# Nanobody edits against a response regulatory domain

The target was a response regulatory domain-containing protein from unclassified Elusimicrobiota, and the sequence used may represent one domain of it. The site lay around its C-terminal helix and neighboring loops. The binder was a 124-residue nanobody. All structures and binding outcomes were computational estimates, and none was measured.

Target sequence: MGKKPLRILAIDDNLNCLRVAAKYLTLVGGHLVDVASSGTEGLKKAFELRPDLILLDMIMPDMNGLEVMDGLYTNADTREIPVIVVTGARVSESDYAVLKAKTNFMQLEEKPADFKKLLKTIEIII

Starting nanobody: QVQLVESVGGLVQPGDSLRLSCAASGPGSRAAVMAWFRQVPGKEREFVSHIKVLGRAAYADSVEGRFTISRDSAKRTVYLQMNTLAPEDTAAYYCAAMTEPSELLFSPEGYDSWGQGTLVTVSS

Predicted structure:
């Protein structure tokens, strides 16, 4: 069981996915969850809130997950925040290599998210 | 894949200190649970310490209070500060990484990447 609550930022343009993630991670995981519905909002909130962990969707209209990863990584204030990518689309081998090259990239998870597995991963790795 | 390179170990006297470092490199490298194991010839690798991504650490009973694990995520490097060394600490020390989550945090089987090892000798 995870003992220390984390501040988690979930970034996804799908409001239903955000609501489900926030509810599960709060009620079952005992964490504090903030949400962002775009990549631009996500970068701003990552800087302002300095969360312990970011959950990041790959496919978003204005700024995709790779662009958000780049924004987090190039800013010294956010480059150390661990990121778990949750995506409903297959990630190409080259895109995956770009993610893995970033020191704050932790893991890629497929949608629909298995939140029980996600909480266990947080407990093992974080 | 992920490559782990330990610093040069050494020969020291009982009571001395030594700091090991382990640098991660190569395609696909990432921050993960990092660990130190050690091995005396003829015995199995034994757990020494691990450190999770946000710095939570655990230690084998035999080294707790004397050894400290730490990490520098920006440099992709993990350190093992070994204080109050005794002849029983003589071993090959291995850096390991867990990139695929496993509940086997205290066993070599949970770790999927390994350094080549570095020898630490504490004279008797």
């Amino acid at each position: 069981m995870g003992k220390k609550p984390l501040r988690i930022l979930a970034i996804d343009d799908n409001l239903n996915c955000l609501r489900v993630a926030a509810k599960y991670l709060t009620l079952v995981g005992g964490h504090l969850v903030d949400v962002a519905s775009s990549g631009t909002e996500g970068l701003k909130k990552a800087f302002e809130l300095r969360p312990d962990l970011i959950l990041l969707d790959m496919i978003m209209p204005d700024m995709n997950g790779l662009e958000v990863m780049d924004g987090l990584y190039t800013n010294a204030d956010t480059r150390e925040i661990p990121v778990i990518v949750v995506t409903g689309a297959r990630v190409s081998e080259s895109d995956y290599a770009v993610l893995k090259a970033k020191t704050n990239f932790m893991q890629l998870e497929e949608k629909p998210a298995d939140f029980k597995k996600l909480l266990k991963t947080i407990e093992i790795i974080i | 894949q992920v490559q782990l390179v330990e610093s040069v170990g050494g020969l020291v006297q009982p009571g001395d200190s030594l700091r090991l470092s382990c640098a991660a490199s190569g395609p696909g490298s990432r921050a993960a649970v990092m660990a130190w194991f050690r091995q005396v010839p003829g015995k199995e690798r034994e757990f020494v310490s691990h450190i999770k991504v946000l710095g939570r650490a655990a230690y084998a009973d035999s080294v707790e209070g004397r050894f400290t694990i730490s990490r520098d995520s920006a440099k992709r490097t993990v350190y093992l500060q070994m204080n109050t060394l005794a002849p029983e600490d003589t071993a090959a020390y291995y850096c390991a990484a867990m990139t695929e989550p496993s509940e086997l945090l205290f066993s070599p089987e949970g770790y999927d990447s390994w350094g080549q090892g570095t020898l630490v000798t504490v004279s008797s």

Residues were numbered sequentially along each chain, without an antibody numbering scheme, and every edit was made in the binder. In the starting model, the binder's CDR1 reached target Met106 and Ile125, its CDR2 lay against the target's C-terminus, Asp52 and Pro82, and its CDR3 met the helix.

## CDR1 and the loop around target Thr103

In round 1, Gly28Leu and Arg30Asn together raised predicted affinity. Binder Arg30 had packed against target Met106 and hydrogen-bonded to its backbone. Asn30 instead bonded to the backbone of target Lys100 and Phe105 and rested on Thr103, while binder Ala32 gained contact with target Ile125. Leu28, like the glycine before it, only grazed target Lys100. A short amide plausibly suited the exposed backbone of this loop, although the edits were not tested separately. Both were kept.

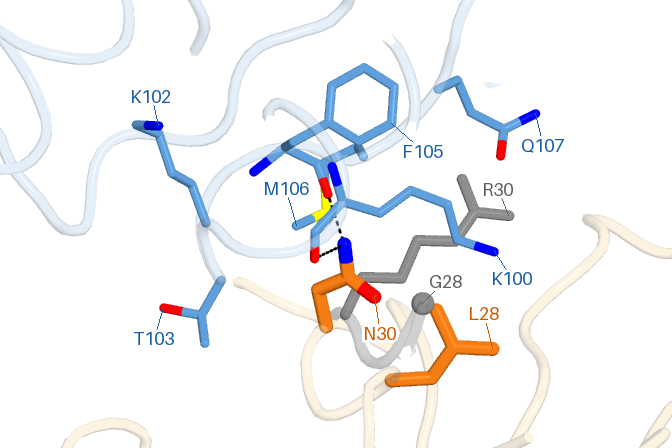
Arg30Asn and Gly28Leu near target Lys100, Thr103, Phe105 and Met106, with old side chains in gray, new ones in orange and target residues in blue. In every panel, a dashed line is a polar contact in that particular model; a bond that most other predictions lack is treated as absent in the text.

With Ser29Lys in round 2, the modelled hold on the target tightened. Binder Ser29 had made no consistent contact, whereas the longer lysine reached target Thr103. Hydrogen bonds also appeared from binder Lys52 to the backbone of target Ile124, and from binder framework residue Arg76 to that of target Thr103. The added reach may have helped to seat the nanobody, and this became the best design so far.

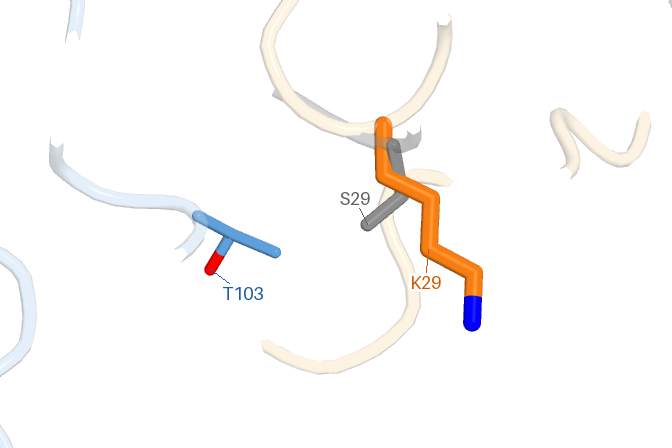
Ser29Lys beside target Thr103.

## CDR2 and its neighboring loops

The Lys52Ala mutant of round 3 showed greatly diminished predicted binding. Binder Lys52 had lain along target Ile124, Ile125 and Ile126 and hydrogen-bonded to the backbone of Glu123 and Ile124. Alanine retained only the packing on target Ile125 and Ile126. The pose shifted, and binder Asn30 lost its bonds to the backbone of target Lys100, Lys102 and Phe105. Lysine probably fitted because its hydrocarbon stem could cover isoleucines while its amine met the free carbonyls at the helix end. It was retained.

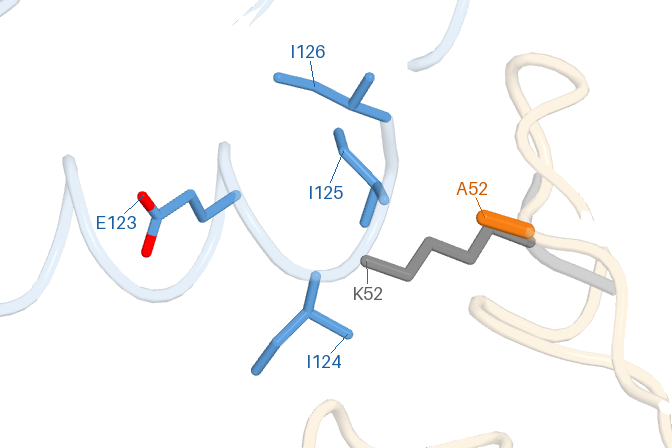
Lys52Ala with target Glu123, Ile124, Ile125 and Ile126.

Round 4 evaluated Asn30Asp with Pro101Ser, and this binder was expected to bind far more weakly than the best design so far. Asp30 made no lasting contact, consistent with a carboxylate being unable to donate hydrogen bonds as the amide had. In CDR3, Pro101 had packed against target Gln107, Ile124 and Ile125, but serine merely brushed Gln107 and Ile125. Either loss could have mattered, and neither edit was kept.

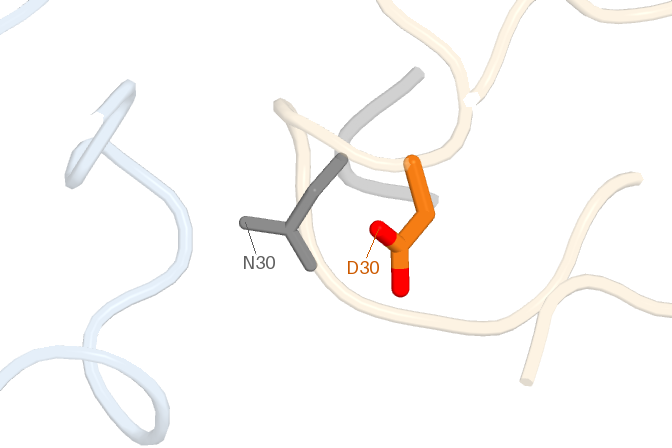
Asn30Asp, with the old binder laid onto the new pose and no target residue close enough to be drawn.

In round 5, the computed effect of Arg56Lys on binding was essentially null. Binder Arg56 had made only glancing contact with target Lys4 and Ile126, and lysine only with Ile126. The bond from binder Lys52 to target Ile124 disappeared without evident cost. An exchange that preserved charge at the edge of the site apparently mattered little, and arginine stayed.

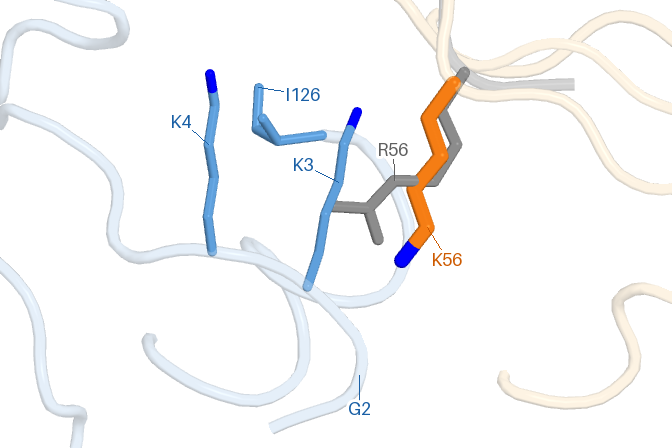
Arg56Lys near target Lys4 and Ile126.

When Lys29Leu and Leu54Ile were combined in round 6, predicted affinity fell sharply. Leu29 lost the lysine's contact with target Thr103, whereas Ile54 met target Asp52, Pro82 and Ile126 just as leucine had. Binder Ala31 gained packing on target Met106, but Ala32 and Pro101 lost theirs on target Ile125 and Gln107, respectively. The contacts pointed toward position 29, although a cost from isoleucine's different branching could not be excluded. The pair was discarded.

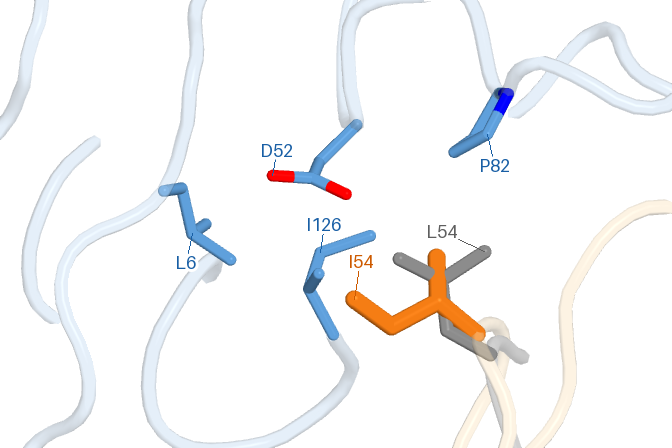
Leu54Ile among target Leu6, Asp52, Pro82 and Ile126.

## CDR3 and CDR1 along the helix and strand

With Lys29Thr and Pro101Glu in round 7, the modelled hold loosened greatly. No reliable pose emerged, so new contacts could not be read. Threonine may have been too short to replace binder Lys29 at target Thr103, and glutamate would have put a charge where proline had covered target Ile124 and Ile125. Both explanations remained conjecture, and the edits were dropped.

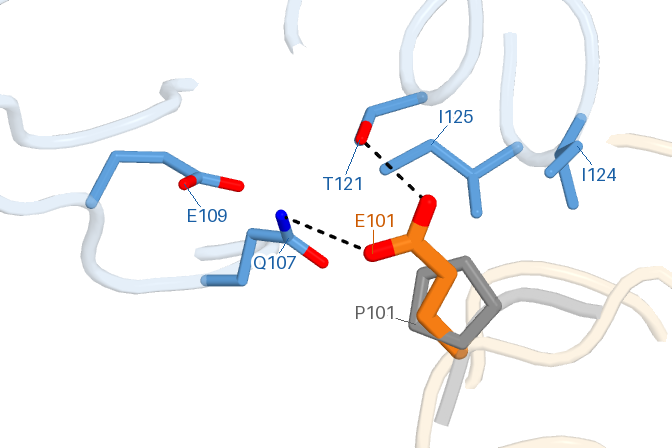
Pro101Glu near target Gln107, Thr121, Ile124 and Ile125.

The round 8 mutant, Val33Met with Leu105Tyr, had much diminished predicted binding. Light contacts became fuller ones, with binder Met33 packing on target Ile124 and Ile125 and binder Tyr105 on target Ile124. However, binder Lys52 and Arg76 lost their bonds to the backbone of target Ile124 and Thr103, respectively. The extra bulk may have disturbed the fit, although the contacts did not clearly account for so large a decline. Neither edit was adopted.

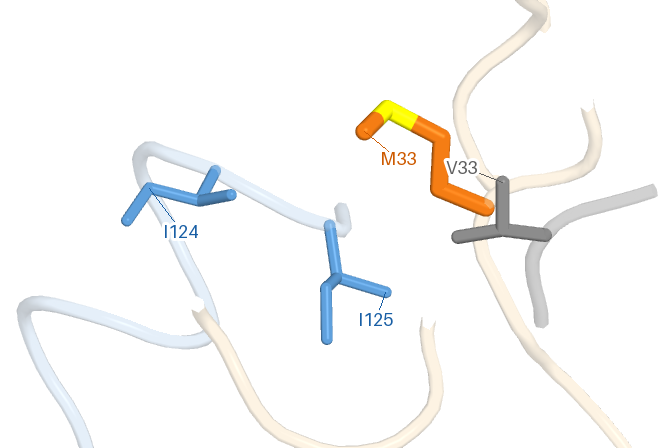
Val33Met against target Ile124 and Ile125.

Round 9 evaluated Pro101Ser alone, which was predicted to bind far more weakly than the best design so far. Serine formed a hydrogen bond with target Gln107 but gave up the proline's packing on that residue, Ile124 and Ile125. This patch seemed to prefer a compact nonpolar ring, which may also have stiffened CDR3. The edit by itself could thus have explained the decline in round 4, leaving the cost of Asn30Asp uncertain. Proline was retained.

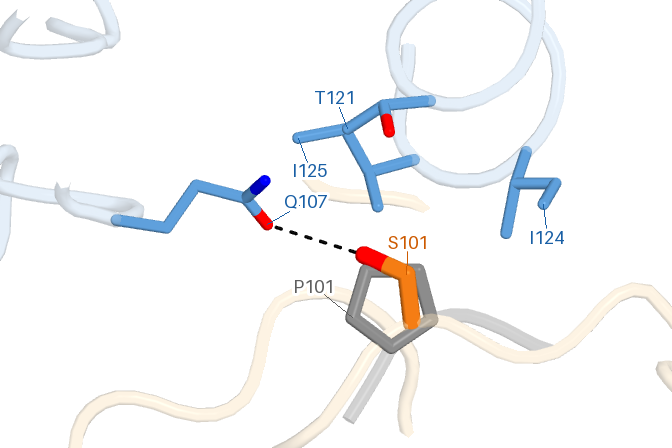
Pro101Ser with target Gln107, Thr121, Ile124 and Ile125.

In round 10, the computed effect of Asn30Met with Glu103Tyr was strongly unfavorable. Binder Met30 packed on target Thr103 and Asn104 but could not reproduce the asparagine's hydrogen bonds. Binder Tyr103 packed on target Lys120 and Ile124 and hydrogen-bonded to Glu123, at the expense of the glutamate's salt bridge with Lys120. The new contacts apparently failed to replace the old polar ones. Each edit's share was unknown, and both were set aside.

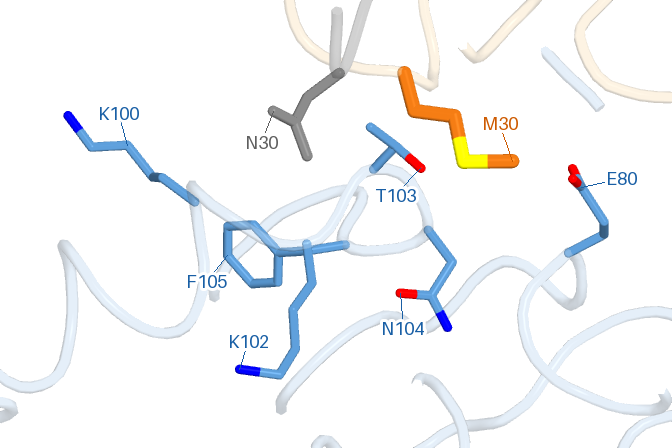
Asn30Met beside target Lys100, Lys102, Thr103, Asn104 and Phe105.

## CDR1 and the surface from target Lys100 to Ile125

After Ala32Asp in round 11, predicted affinity dropped steeply. Aspartate kept the alanine's contact with target Ile125 and added a hydrogen bond to Gln107. Meanwhile, binder Asn30, Lys52 and Arg76 lost bonds to the backbone of target Lys100, Ile124 and Thr103, respectively. A larger, charged group against an isoleucine was probably costly to accommodate, and the edit was not kept.

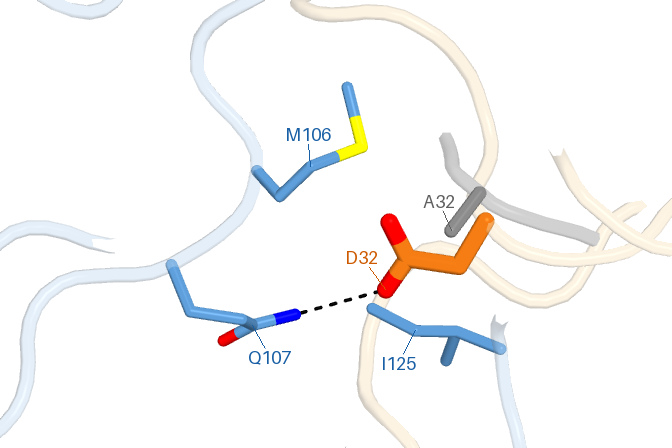
Ala32Asp near target Met106, Gln107 and Ile125.

With Asn30Tyr in round 12, the modelled hold loosened markedly. Tyrosine still rested on target Thr103, but the bonds to the backbone of Lys100, Lys102 and Phe105 were gone, and binder Pro101 lost contact with target Ile124. This single edit supported the inference that the target loop suited a small neutral amide better than a bulky side chain. Asparagine remained.

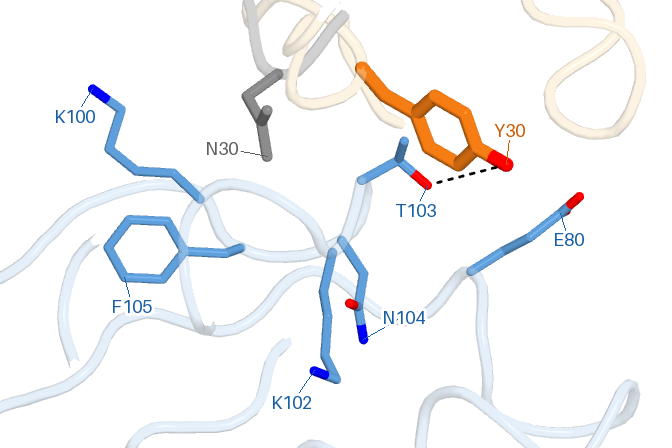
Asn30Tyr beside target Lys100, Lys102, Thr103 and Phe105.

The Ala32Met mutant of round 13 showed diminished predicted binding. Methionine extended the alanine's packing on target Ile125 to Gln107, but binder Pro101 lost its own contact with Ile125. Room at this position seemed limited, with a flexible neutral chain tolerated better than the charged aspartate. This edit was also left out.

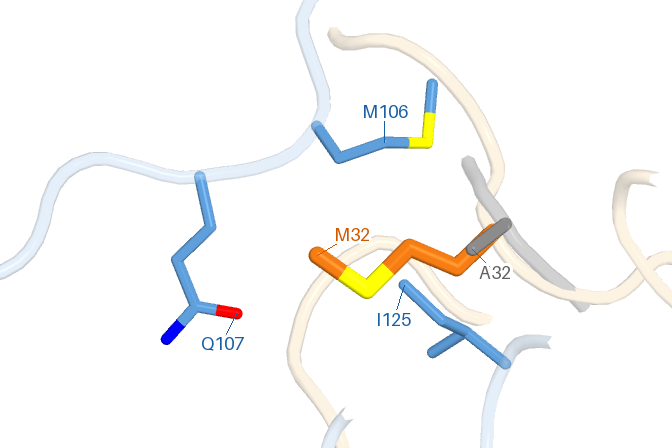
Ala32Met near target Met106, Gln107 and Ile125.

## The C-terminus and its flanking contacts

Round 14 evaluated Lys52Leu, and this binder was expected to bind far more weakly than the best design so far. The model gave no dependable pose from which to read contacts. Leucine offered a nonpolar surface for the target's terminal isoleucines but no donor for the backbone of Glu123 and Ile124. Together with the alanine result, this suggested that lysine's length and amine mattered, and it stayed in place.

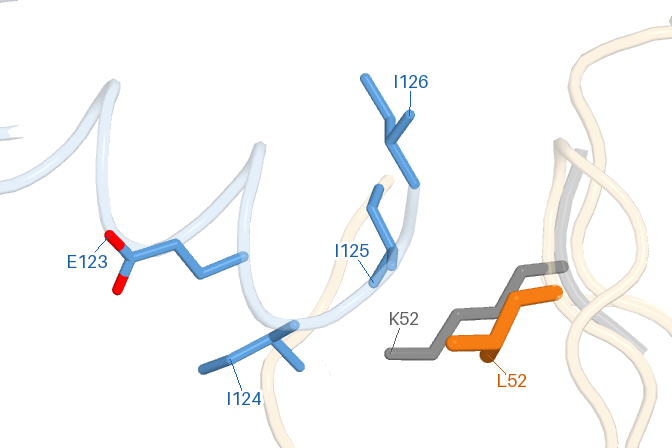
Lys52Leu with target Glu123, Ile124, Ile125 and Ile126.

In round 15, the computed effect of Leu28Thr with Ala32Gly was strongly favorable. Binder Leu28 had held no stable contact, and threonine only skimmed target Lys100. Gly32 exchanged the alanine's packing on target Ile125 for faint contact with Met106 and Ile125. The larger changes lay between the edits: binder Lys29 now packed on target Lys100 and Phe105 and bonded to the backbone of Met106, while binder Asn30 released the backbone of target Lys100, Lys102 and Phe105.

A smaller, more flexible residue 32 may have let CDR1 settle differently, in keeping with the results for aspartate and methionine, but neither edit was isolated. Both were carried into the new best design so far.

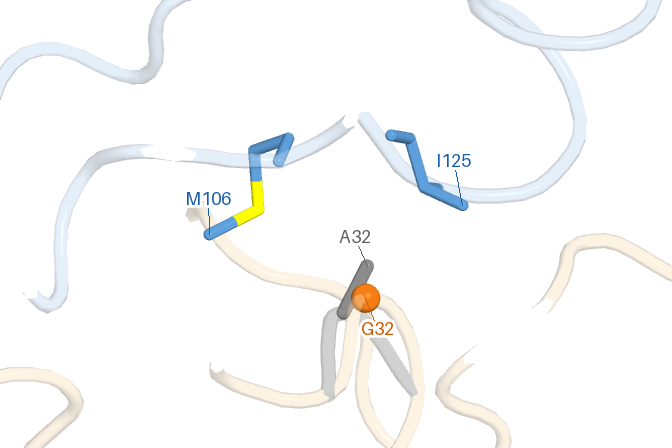
Ala32Gly beside target Met106 and Ile125.

When Ala31Ile and Glu103Ser were combined in round 16, predicted affinity decreased greatly. Binder Ile31 touched target Met106 as lightly as alanine had. Binder Ser103 only grazed target Lys120 and Ile124, whereas glutamate had packed on Lys120. Binder Lys29 also lost its contacts with target Phe105 and Met106. Added bulk in CDR1, lost reach and charge in CDR3, or both could have been responsible, and the pair was not retained.

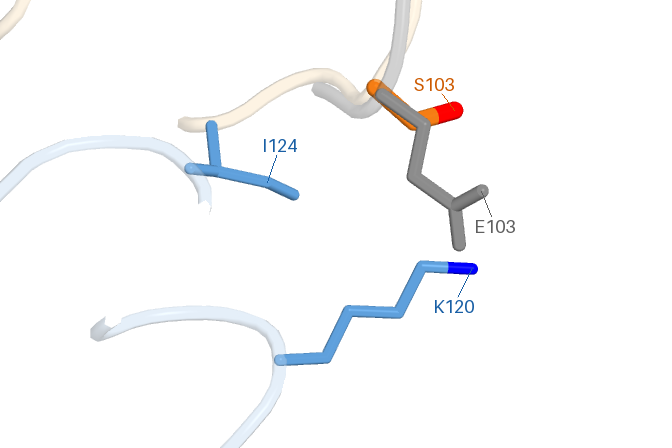
Glu103Ser near target Lys120 and Ile124.

## The interface as a whole

The best design overall came from round 15 and differed from the start by Gly28Thr, Ser29Lys, Arg30Asn and Ala32Gly, all in CDR1. It was predicted to bind far better than the starting nanobody, and its interface was modelled with confidence.

Final nanobody: QVQLVESVGGLVQPGDSLRLSCAASGPTKNAGVMAWFRQVPGKEREFVSHIKVLGRAAYADSVEGRFTISRDSAKRTVYLQMNTLAPEDTAAYYCAAMTEPSELLFSPEGYDSWGQGTLVTVSS

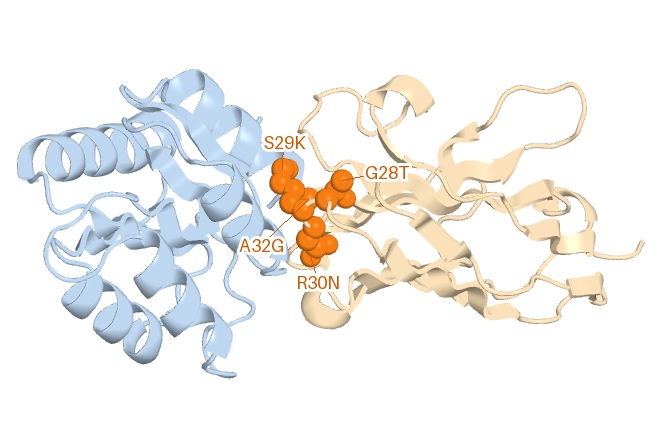
The whole final complex, with the target in pale blue, the binder in pale orange and side chains that differ from the start as orange spheres.

In CDR1, the predictions favored a long side chain with a donor tip at binder position 29, where lysine packed on target Lys100, Phe105 and Met106 and bonded to the Met106 backbone and to Gln107. They favored a small neutral amide at binder position 30, which ended up bonded to the backbone of target Thr103, and minimal bulk at position 32, with glycine tested only alongside Thr28.

At the target's C-terminus, the predictions favored binder Lys52, which bonded to the Glu123 backbone and covered Ile124 through Ile126. Nonpolar binder residues surrounded it: Val33 on target Ile124 and Ile125, and Val53 and Leu54 on target Pro82 and Ile126, with Val53 also pairing its backbone with that of Ile125. In CDR3, they favored the nonpolar ring of Pro101 against target Gln107, Thr121, Ile124 and Ile125. Binder Glu103 beside target Lys120 appeared worth keeping, although it was only ever replaced in paired edits. Binder Asp72 remained near the like-charged target Glu80, a possible repulsion that went untested.

The predictions disfavored nonpolar replacements for binder Lys52, polar replacements for Pro101, bulk at position 30, and bulk or negative charge at position 32. Against this target, they favored a close fit to exposed backbone and the terminal isoleucines over extra contacts from larger side chains.